# Fitting a minibinder to the acidic face of a PepSY-like domain

Covering a surface crowded with carboxylates is an awkward chemical problem, because those groups are well solvated and a binder has to make up for the water it displaces. The site here, on a bacterial putative beta-lactamase-inhibitor-like PepSY-like domain-containing protein, is such a surface: strands rich in glutamate and aspartate, with aromatic and basic side chains scattered among them.

Target sequence: MRAILIFLITTFTFITASCQDKGKVPQSVLKTFQEMYPNEDDPDFKQDAHGYWEAHFKKDGEKYRADFLADGSWRETENSIKEKNLPKAVKAAIKKHYGDEEITEVEHVLSAKYGEFYDVEFKQKGKNKDVMYRKDGSIIQE

Starting minibinder, 63 residues: MSIAERRAQLTREIRTMSPNLAVALELEANGETAGPISLMTFRRKNRIYGAELMRNIRELAAL

Modelled complex:
């Protein structure tokens, strides 16, 4: 009777863990995600076009994406924000350089390579223009 | 890590990254994405991935 109860508990725990780990998500990626976002459960993982593992999750009611290499190295975390929520210095830089050009999208990005920035898309005929702003309103040049 | 091991690692990474970026850049040129992300986000990720590929190529060539 004890062995049956232990086996059922173990099987149930393993089944639930297997359901959350369904697919090919590397354990190193799951570990890094858990360490960075310990209060965020049930992320939806997908591989992106570059083969990075992308966690889709909610944090404080907002949708986030976090990218990881297969070895568990974190690359970036991002979420869409409203234009009104841009830093004051970024809004000032936009007004100075782009005036009243229509903004079609804004993202807040934490990047392992570039640090913190705001990605802003401006509507233009043909191809829209993207500009990466530091919090202080300066532009990131690659 | 030895030089030989680093050379092998960079070679594998470049072989993986090159076709992925080629497909991604073709989609971008057509105004398409490869998943549930915006075209702005896709363009940014393509630029960053391309820069990393170029860094790997330069490092390999310098070994």
């Amino acid at each position: 009777m004890r062995a049956i109860l232990i086996f059922l508990i173990t099987t149930f725990t393993f089944i639930t863990a297997s359901c959350q780990d369904k697919g090919k998500v590397p354990q190193s990626v799951l570990k890094t995600f858990q360490e960075m976002y310990p209060n965020e459960d049930d992320p939806d993982f997908k591989q992106d076009a570059h083969g990075y593992w992308e966690a889709h999750f909610k944090k404080d009611g907002e949708k986030y994406r976090a990218d990881f290499l297969a070895d568990g190295s974190w690359r970036e975390t991002e979420n869409s924000i409203k234009e009104k929520n841009l830093p004051k210095a970024v809004k000032a830089a936009i007004k100075k350089h782009y005036g009243d050009e229509e903004i079609t999208e804004v993202e807040h990005v934490l990047s392992a390579k570039y640090g913190e920035f705001y990605d802003v898309e401006f509507k233009q005929k043909g191809k829209n223009k993207d500009v990466m702003y530091r919090k202080d309103g300066s532009i990131i040049q690659e | 890590m030895s030089i030989a091991e680093r050379r092998a690692q960079l070679t594998r990474e470049i072989r993986t990254m090159s076709p992925n970026l080629a497909v991604a850049l073709e989609l971008e040129a057509n105004g398409e994405t490869a998943g549930p992300i915006s075209l702005m986000t896709f363009r940014r990720k393509n630029r960053i991935y391309g820069a990393e590929l170029m860094r790997n190529i330069r490092e390999l060539a310098a070994l």

All structures and outcomes below come from computation, and none has been measured in an experiment. Each round alters the working design, meaning the best variant so far, and is compared with it. Changes are always made in the binder.

## 1. Lys45His

Lys45, on the binder's second helix, forms salt bridges with the target's Glu54, Asp67 and Glu78, close to the like charge of target Arg65. It seems that Lys45His, placed in the starting design, is highly unfavorable to predicted binding.

The variant has no reliable placement on the target and is dropped. Histidine is shorter than lysine and mostly neutral, so it probably cannot satisfy this acidic cluster.

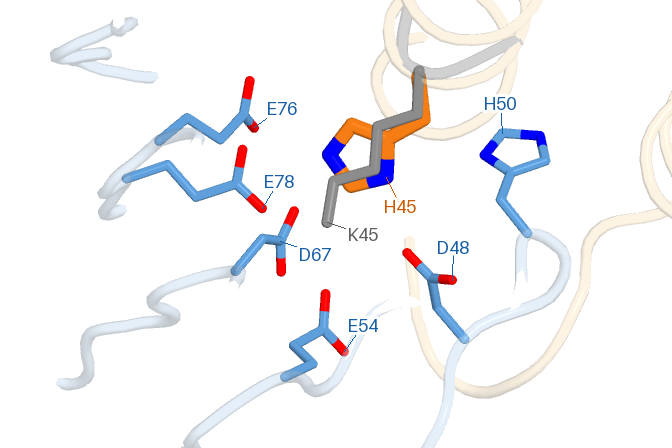
Lys45His overlaid on the earlier pose, with the old side chain gray, the new one orange and target residues, including Glu54, Asp67 and Glu78, blue. Here and below, any dashes link polar atoms that lie close in one sampled model; a bond that most other predictions lack is treated as absent in the text.

## 2. Arg15Gly/Pro19Ala/Tyr49Phe

Arg15 and Pro19, in the first helix, make no lasting contact with the target. Tyr49, in the second, rests against target His50 and Tyr52 and hydrogen bonds to the His50 backbone. If Arg15Gly/Pro19Ala/Tyr49Phe is applied, binding is predicted to go up, and all three changes enter the working design.

Phe49 keeps the ring packing without the hydrogen bond. Elsewhere, binder Arg47 gains salt bridges to target Asp130 and Glu142, while the bridges from binder Glu28 to target Lys127 and from binder Arg43 to target Asp130 disappear. The hydroxyl looks dispensable, but the gain cannot be assigned to any one change.

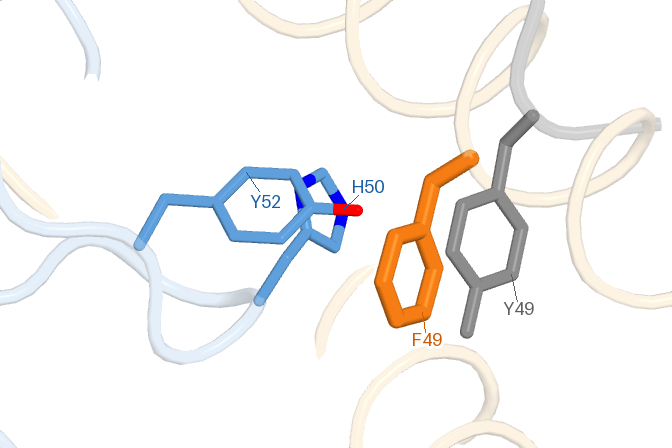
Tyr49Phe beside target His50 and Tyr52.

## 3. Phe49His

Phe49 now supplies the packing against target His50 and Tyr52. What Phe49His produces is much weaker predicted binding, so phenylalanine stays.

No dependable bound arrangement emerges. Histidine retains a flat ring, but a smaller and more polar one, which suggests that this patch needs a broad nonpolar face.

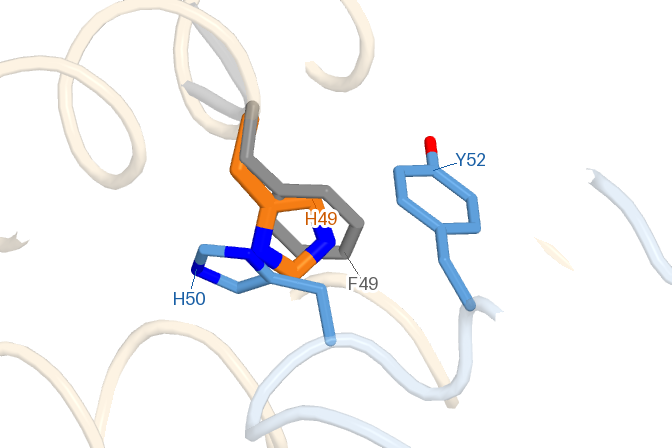
Phe49His laid onto the earlier pose, with target His50 and Tyr52.

## 4. Phe49Asn

This change puts a short amide in place of the ring lying against target His50 and Tyr52. In the Phe49Asn variant, the modelled bond with the target is far weaker than in the working design.

The binder sits differently, and Asn49 finds no consistent partner. The phenyl ring may help set the position of the whole helix.

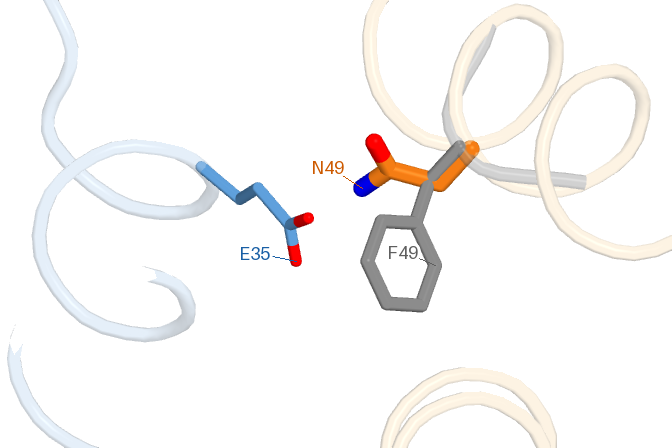
Phe49Asn with target Glu35, the old binder superimposed on the new pose.

## 5. Arg44Met

Arg44, on the second helix, pairs with target Glu76, Glu78, Glu107 and Asp119 and also lies against target Phe117 and Met132. Here Arg44Met sharply lowers predicted binding and is discarded.

The complex is too uncertain to read contacts from. Methionine offers a long, flexible chain for packing, so the likely deficit is the charged, hydrogen-bonding guanidinium group among those carboxylates.

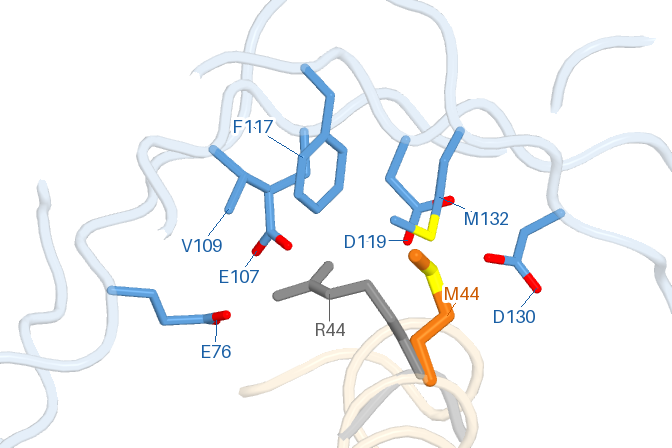
Arg44Met on the earlier pose, amid target Glu76, Glu107, Phe117, Asp119 and Met132.

## 6. Gly31Arg/Met40Ala/Glu52Arg

Gly31 is a loop residue with no regular target partner. On the second helix, Met40 lies across target Glu105, Glu107, Asp119, Glu121 and Asp130, and Glu52 forms a salt bridge with target Arg75. What happens to computed binding with Gly31Arg/Met40Ala/Glu52Arg is that it goes down steeply, and none of the changes is kept.

The binder cannot be placed with any certainty. Alanine would remove most of the methionine's packing, Arg52 would face another positive charge, and losing glycine could strain the loop. This round cannot separate those explanations.

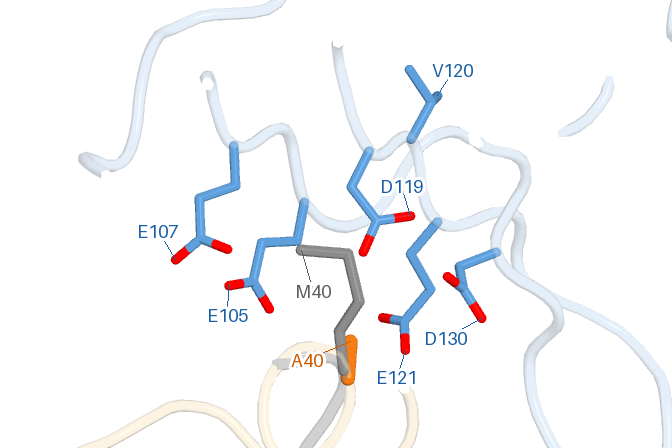
Met40Ala overlaid on the earlier pose, near target Glu105, Glu107, Asp119, Glu121 and Asp130.

## 7. Phe49Ser

Serine replaces the binder's ring at target His50 and Tyr52 with a small hydroxyl-bearing side chain. It seems that Phe49Ser, placed in the working design, is very unfavorable to predicted binding.

The model settles on no trustworthy complex. As with histidine and asparagine, the plausible cause is too little nonpolar surface to cover the target's rings.

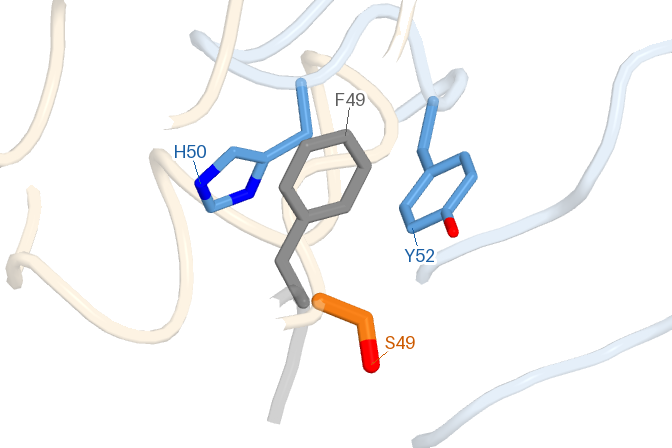
Phe49Ser on the earlier pose, next to target His50 and Tyr52.

## 8. Lys45Thr

Lys45 still reaches target Glu54, Asp67 and Glu78 in the working design. If Lys45Thr is applied, binding is expected to go down a long way, so lysine remains.

There is no credible pose to inspect. Threonine has neither the reach nor the charge of lysine, and its branched side chain suits helices poorly, which may add to the cost.

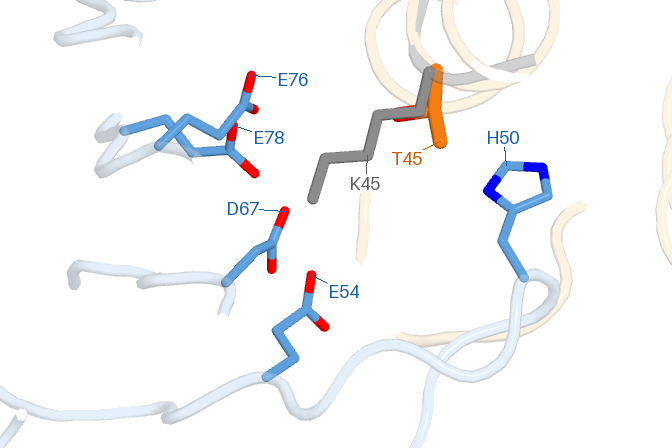
Lys45Thr laid onto the earlier pose, with target Glu54, Asp67, Glu76 and Glu78.

## 9. Arg43Phe

Arg43, on the second helix, makes a salt bridge with target Glu121. What Arg43Phe produces is far weaker modelled binding, and the change is left behind.

The variant's position on the target is unresolved. A rigid hydrophobic ring is probably a poor neighbor for the charged side chains here, in addition to being unable to form the ion pair.

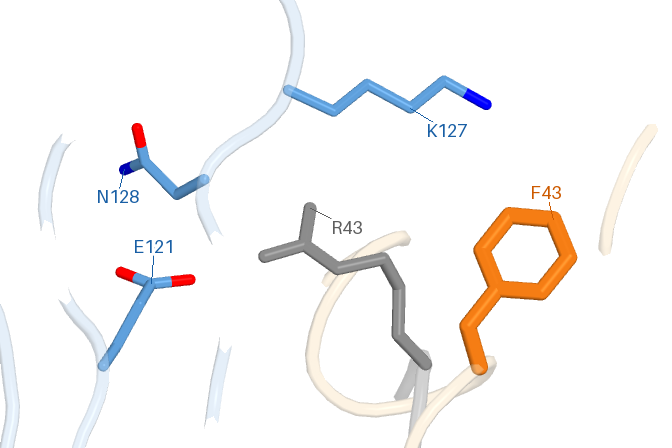
Arg43Phe on the earlier pose, near target Glu121, Lys127 and Asn128.

## 10. Lys45His

The change from round 1 returns on a binder carrying the round 2 substitutions, again replacing the lysine that bridges target Glu54, Asp67 and Glu78. In this Lys45His variant, the predicted bond with the target is much weaker than in the working design.

Once more, no reliable complex appears. Together with the threonine result, this points to a need for a long, positively charged side chain.

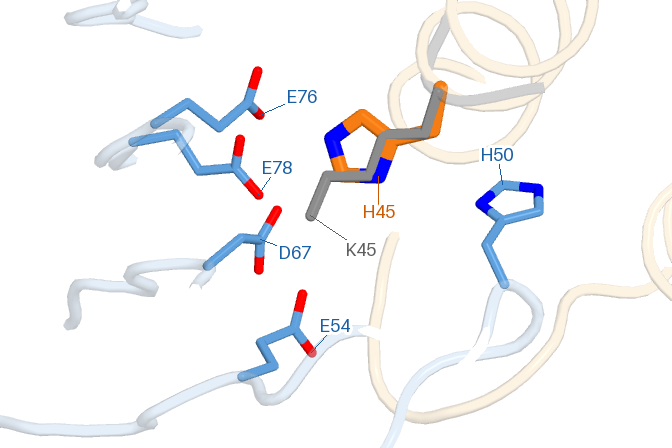
Lys45His superimposed on the earlier pose, among target His50, Glu54, Asp67, Glu76 and Glu78.

## 11. Ile37Ala

Ile37 sits in the loop before the second helix and leans on target Arg65. Here Ile37Ala raises predicted binding and joins the working design.

Ala37 only grazes that arginine, and no new contact explains the gain. Perhaps a smaller residue lets the loop settle more easily beside a charged group that prefers to stay solvated.

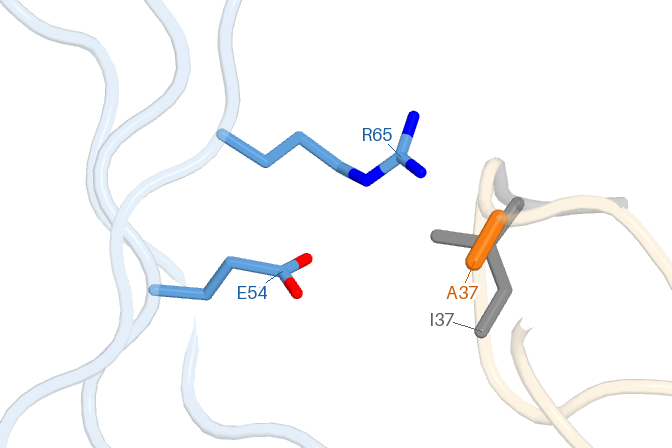
Ile37Ala with target Glu54 and Arg65.

## 12. Arg44His

In the current model, Arg44 bridges target Glu76, Glu107 and Asp119 and nestles against target Val109, Phe117 and Met132. What happens to predicted binding with Arg44His is that it falls a great deal, so arginine is retained.

His44 hydrogen bonds to target Glu76 and Asp119 and still touches Phe117, but the position's salt bridges are gone. Since neither methionine's bulk nor histidine's hydrogen bonds suffice, the site appears to want charge and reach together.

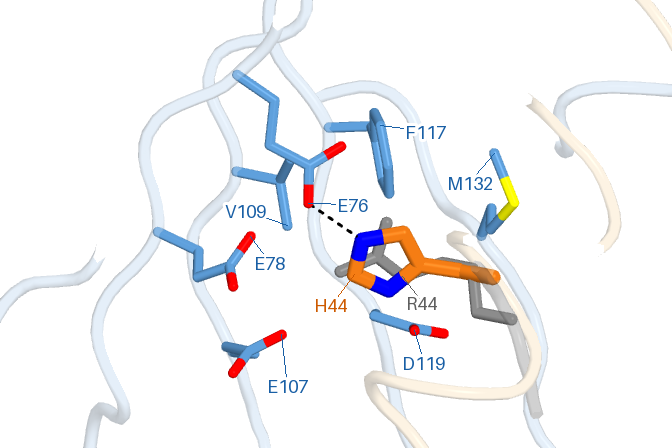
Arg44His among target Glu76, Glu78, Glu107, Val109, Phe117, Asp119 and Met132.

## 13. Pro36Asp

Pro36, in the binder's loop, rests on target His56. It seems that Pro36Asp is more or less inconsequential for predicted binding, and the working design keeps proline.

Asp36 rests on the same histidine. With such different side chains faring alike, this contact probably depends little on specific chemistry.

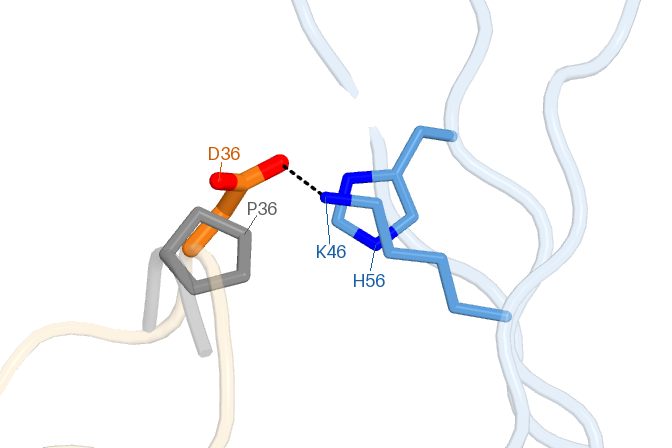
Pro36Asp beside target Lys46 and His56.

## 14. Phe49Gln

Glutamine brings a longer amide than asparagine to the spot where Phe49 meets target His50 and Tyr52. If Phe49Gln is applied, computed binding goes down markedly, and the change is set aside.

The binder adopts another pose, in which Gln49 has no persistent contact. Extra length apparently does not replace a hydrophobic ring, in keeping with the histidine, asparagine and serine variants.

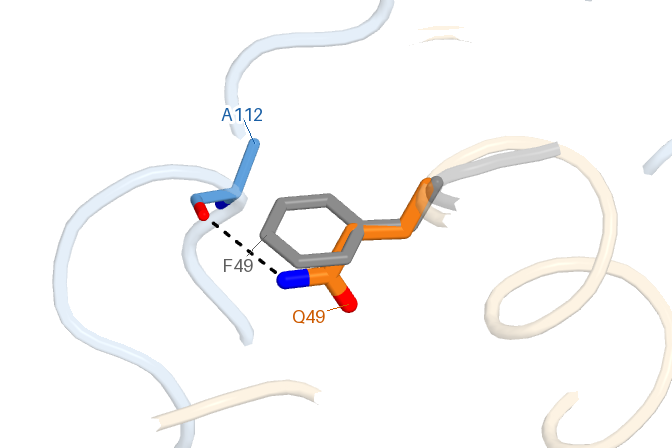
Phe49Gln with target Ala112, the old binder laid onto the new pose.

## 15. Ala24Tyr

Ala24, on the first helix, just brushes target Ala49 and His50. What Ala24Tyr produces is much weaker predicted binding, so alanine stays.

No convincing pose is available to show why. One reasonable guess is that tyrosine does not fit between the helix and this target loop, since a light contact need not mean spare room.

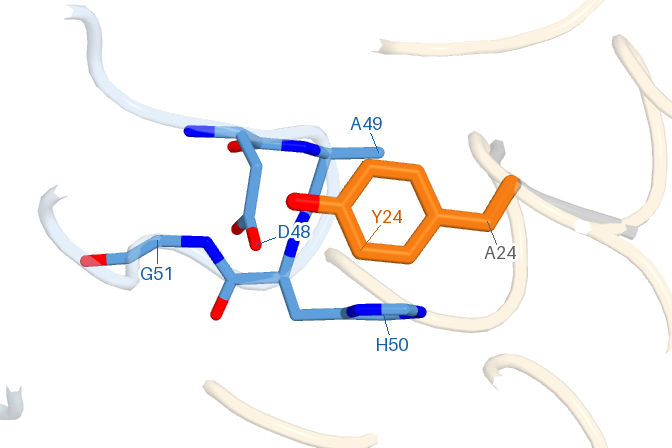
Ala24Tyr on the earlier pose, by target Asp48, Ala49, His50 and Gly51.

## 16. Asn20Arg

Asn20, also on the first helix, touches target His50 and hydrogen bonds to its backbone. In the Asn20Arg variant, the modelled bond with the target is about as strong as in the working design, which remains unchanged.

Arg20 preserves those interactions and extends to target Gly51. Elsewhere, binder Glu52 trades a hydrogen bond with target Tyr52 for a salt bridge with target Lys113, and binder Lys45 loses a bridge to target Glu76. The gains and losses may simply cancel.

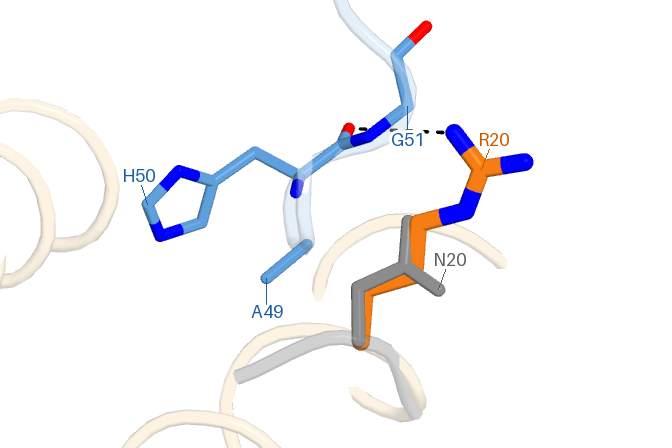
Asn20Arg alongside target Ala49, His50 and Gly51.

## 17. Arg55Asp

Arg55, farther along the second helix, lies near target Lys113, which is also positive. Here Arg55Asp raises predicted binding and is carried forward.

Asp55 forms a salt bridge with that lysine, and binder Ala51 now packs against it too. Binder Pro36 loses touch with target His56, and binder Lys45 gives up its bridge to target Glu76. Turning a repulsion into an attraction is the likely benefit: even on an acidic target, the nearest charge can decide what fits.

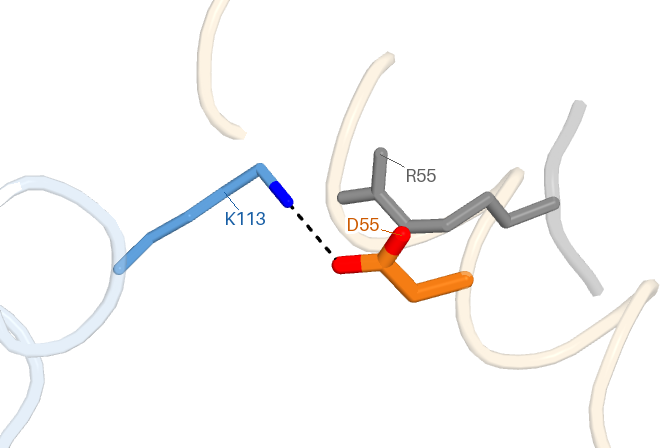
Arg55Asp with target Lys113.

## 18. Thr41Lys

Thr41, early in the second helix, sits against target Glu107 and hydrogen bonds to it. What happens to predicted binding with Thr41Lys is that it drops heavily, so threonine is kept.

Lys41 does form a salt bridge with that glutamate, but it also comes close to target Arg65. Repulsion, along with the cost of fitting a long charged chain where a compact one sat, probably outweighs the new pair.

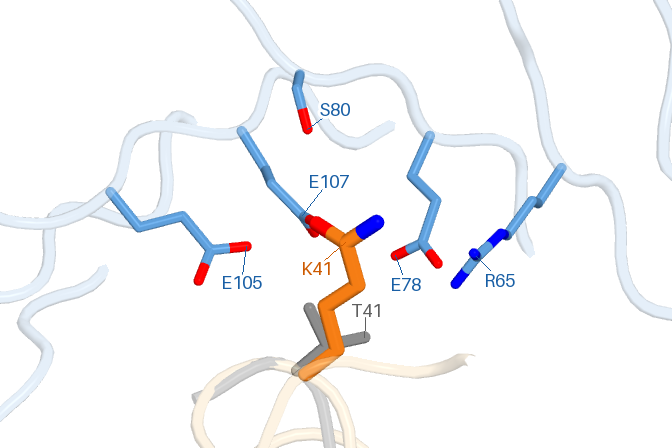
Thr41Lys among target Arg65, Glu78, Ser80, Glu105 and Glu107.

## What this target wants from a binder

The best design of the series is the one from round 17. It carries Arg15Gly/Pro19Ala/Ile37Ala/Tyr49Phe/Arg55Asp, has a confidently modelled interface, and is predicted to bind far better than the start.

Final sequence: MSIAERRAQLTREIGTMSANLAVALELEANGETAGPASLMTFRRKNRIFGAELMDNIRELAAL

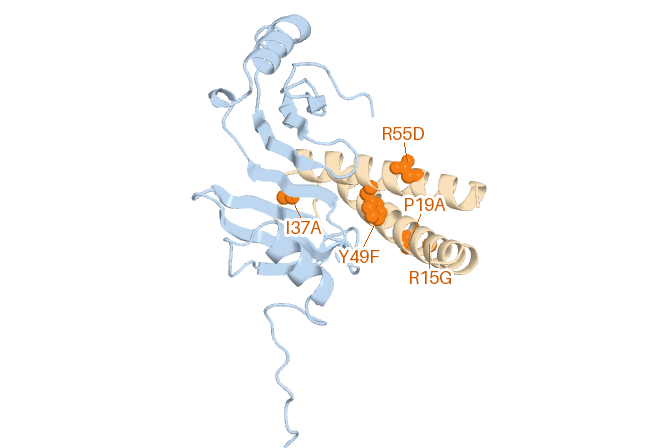
The whole final complex, with the target pale blue, the binder pale orange and the side chains that differ from the start as orange spheres.

The predictions favor a helix that delivers long, positive side chains into the target's acidic strands. Binder Arg44 engages target Glu76, Glu78, Glu107 and Asp119, while binder Lys45 engages target Glu54, Asp67 and Glu78. Binder position 49 calls for a large aromatic ring against target His50 and Tyr52, with phenylalanine far ahead of histidine, asparagine, glutamine or serine.

Around that core, the models prefer threonine to lysine at binder position 41. They also prefer arginine to phenylalanine at 43, although in the final complex Arg43 lies against target Lys127 and no longer bridges Glu121. Binder Met40 covers a broad patch, but is never changed alone. Farther along the helix the preferred charge reverses, with binder Asp55 meeting target Lys113 and binder Glu52, also untested alone, meeting target Arg75.

Alanine is favored over the bulkier alternatives tried at binder positions 24 and 37, while 20 and 36 each tolerate a quite different residue. The predictions argue against neutralizing 44 or 45, putting a smaller polar residue at 49, crowding the target loop around His50 from position 24, and adding positive charge near target Arg65 or Lys113 merely because the surface as a whole is acidic.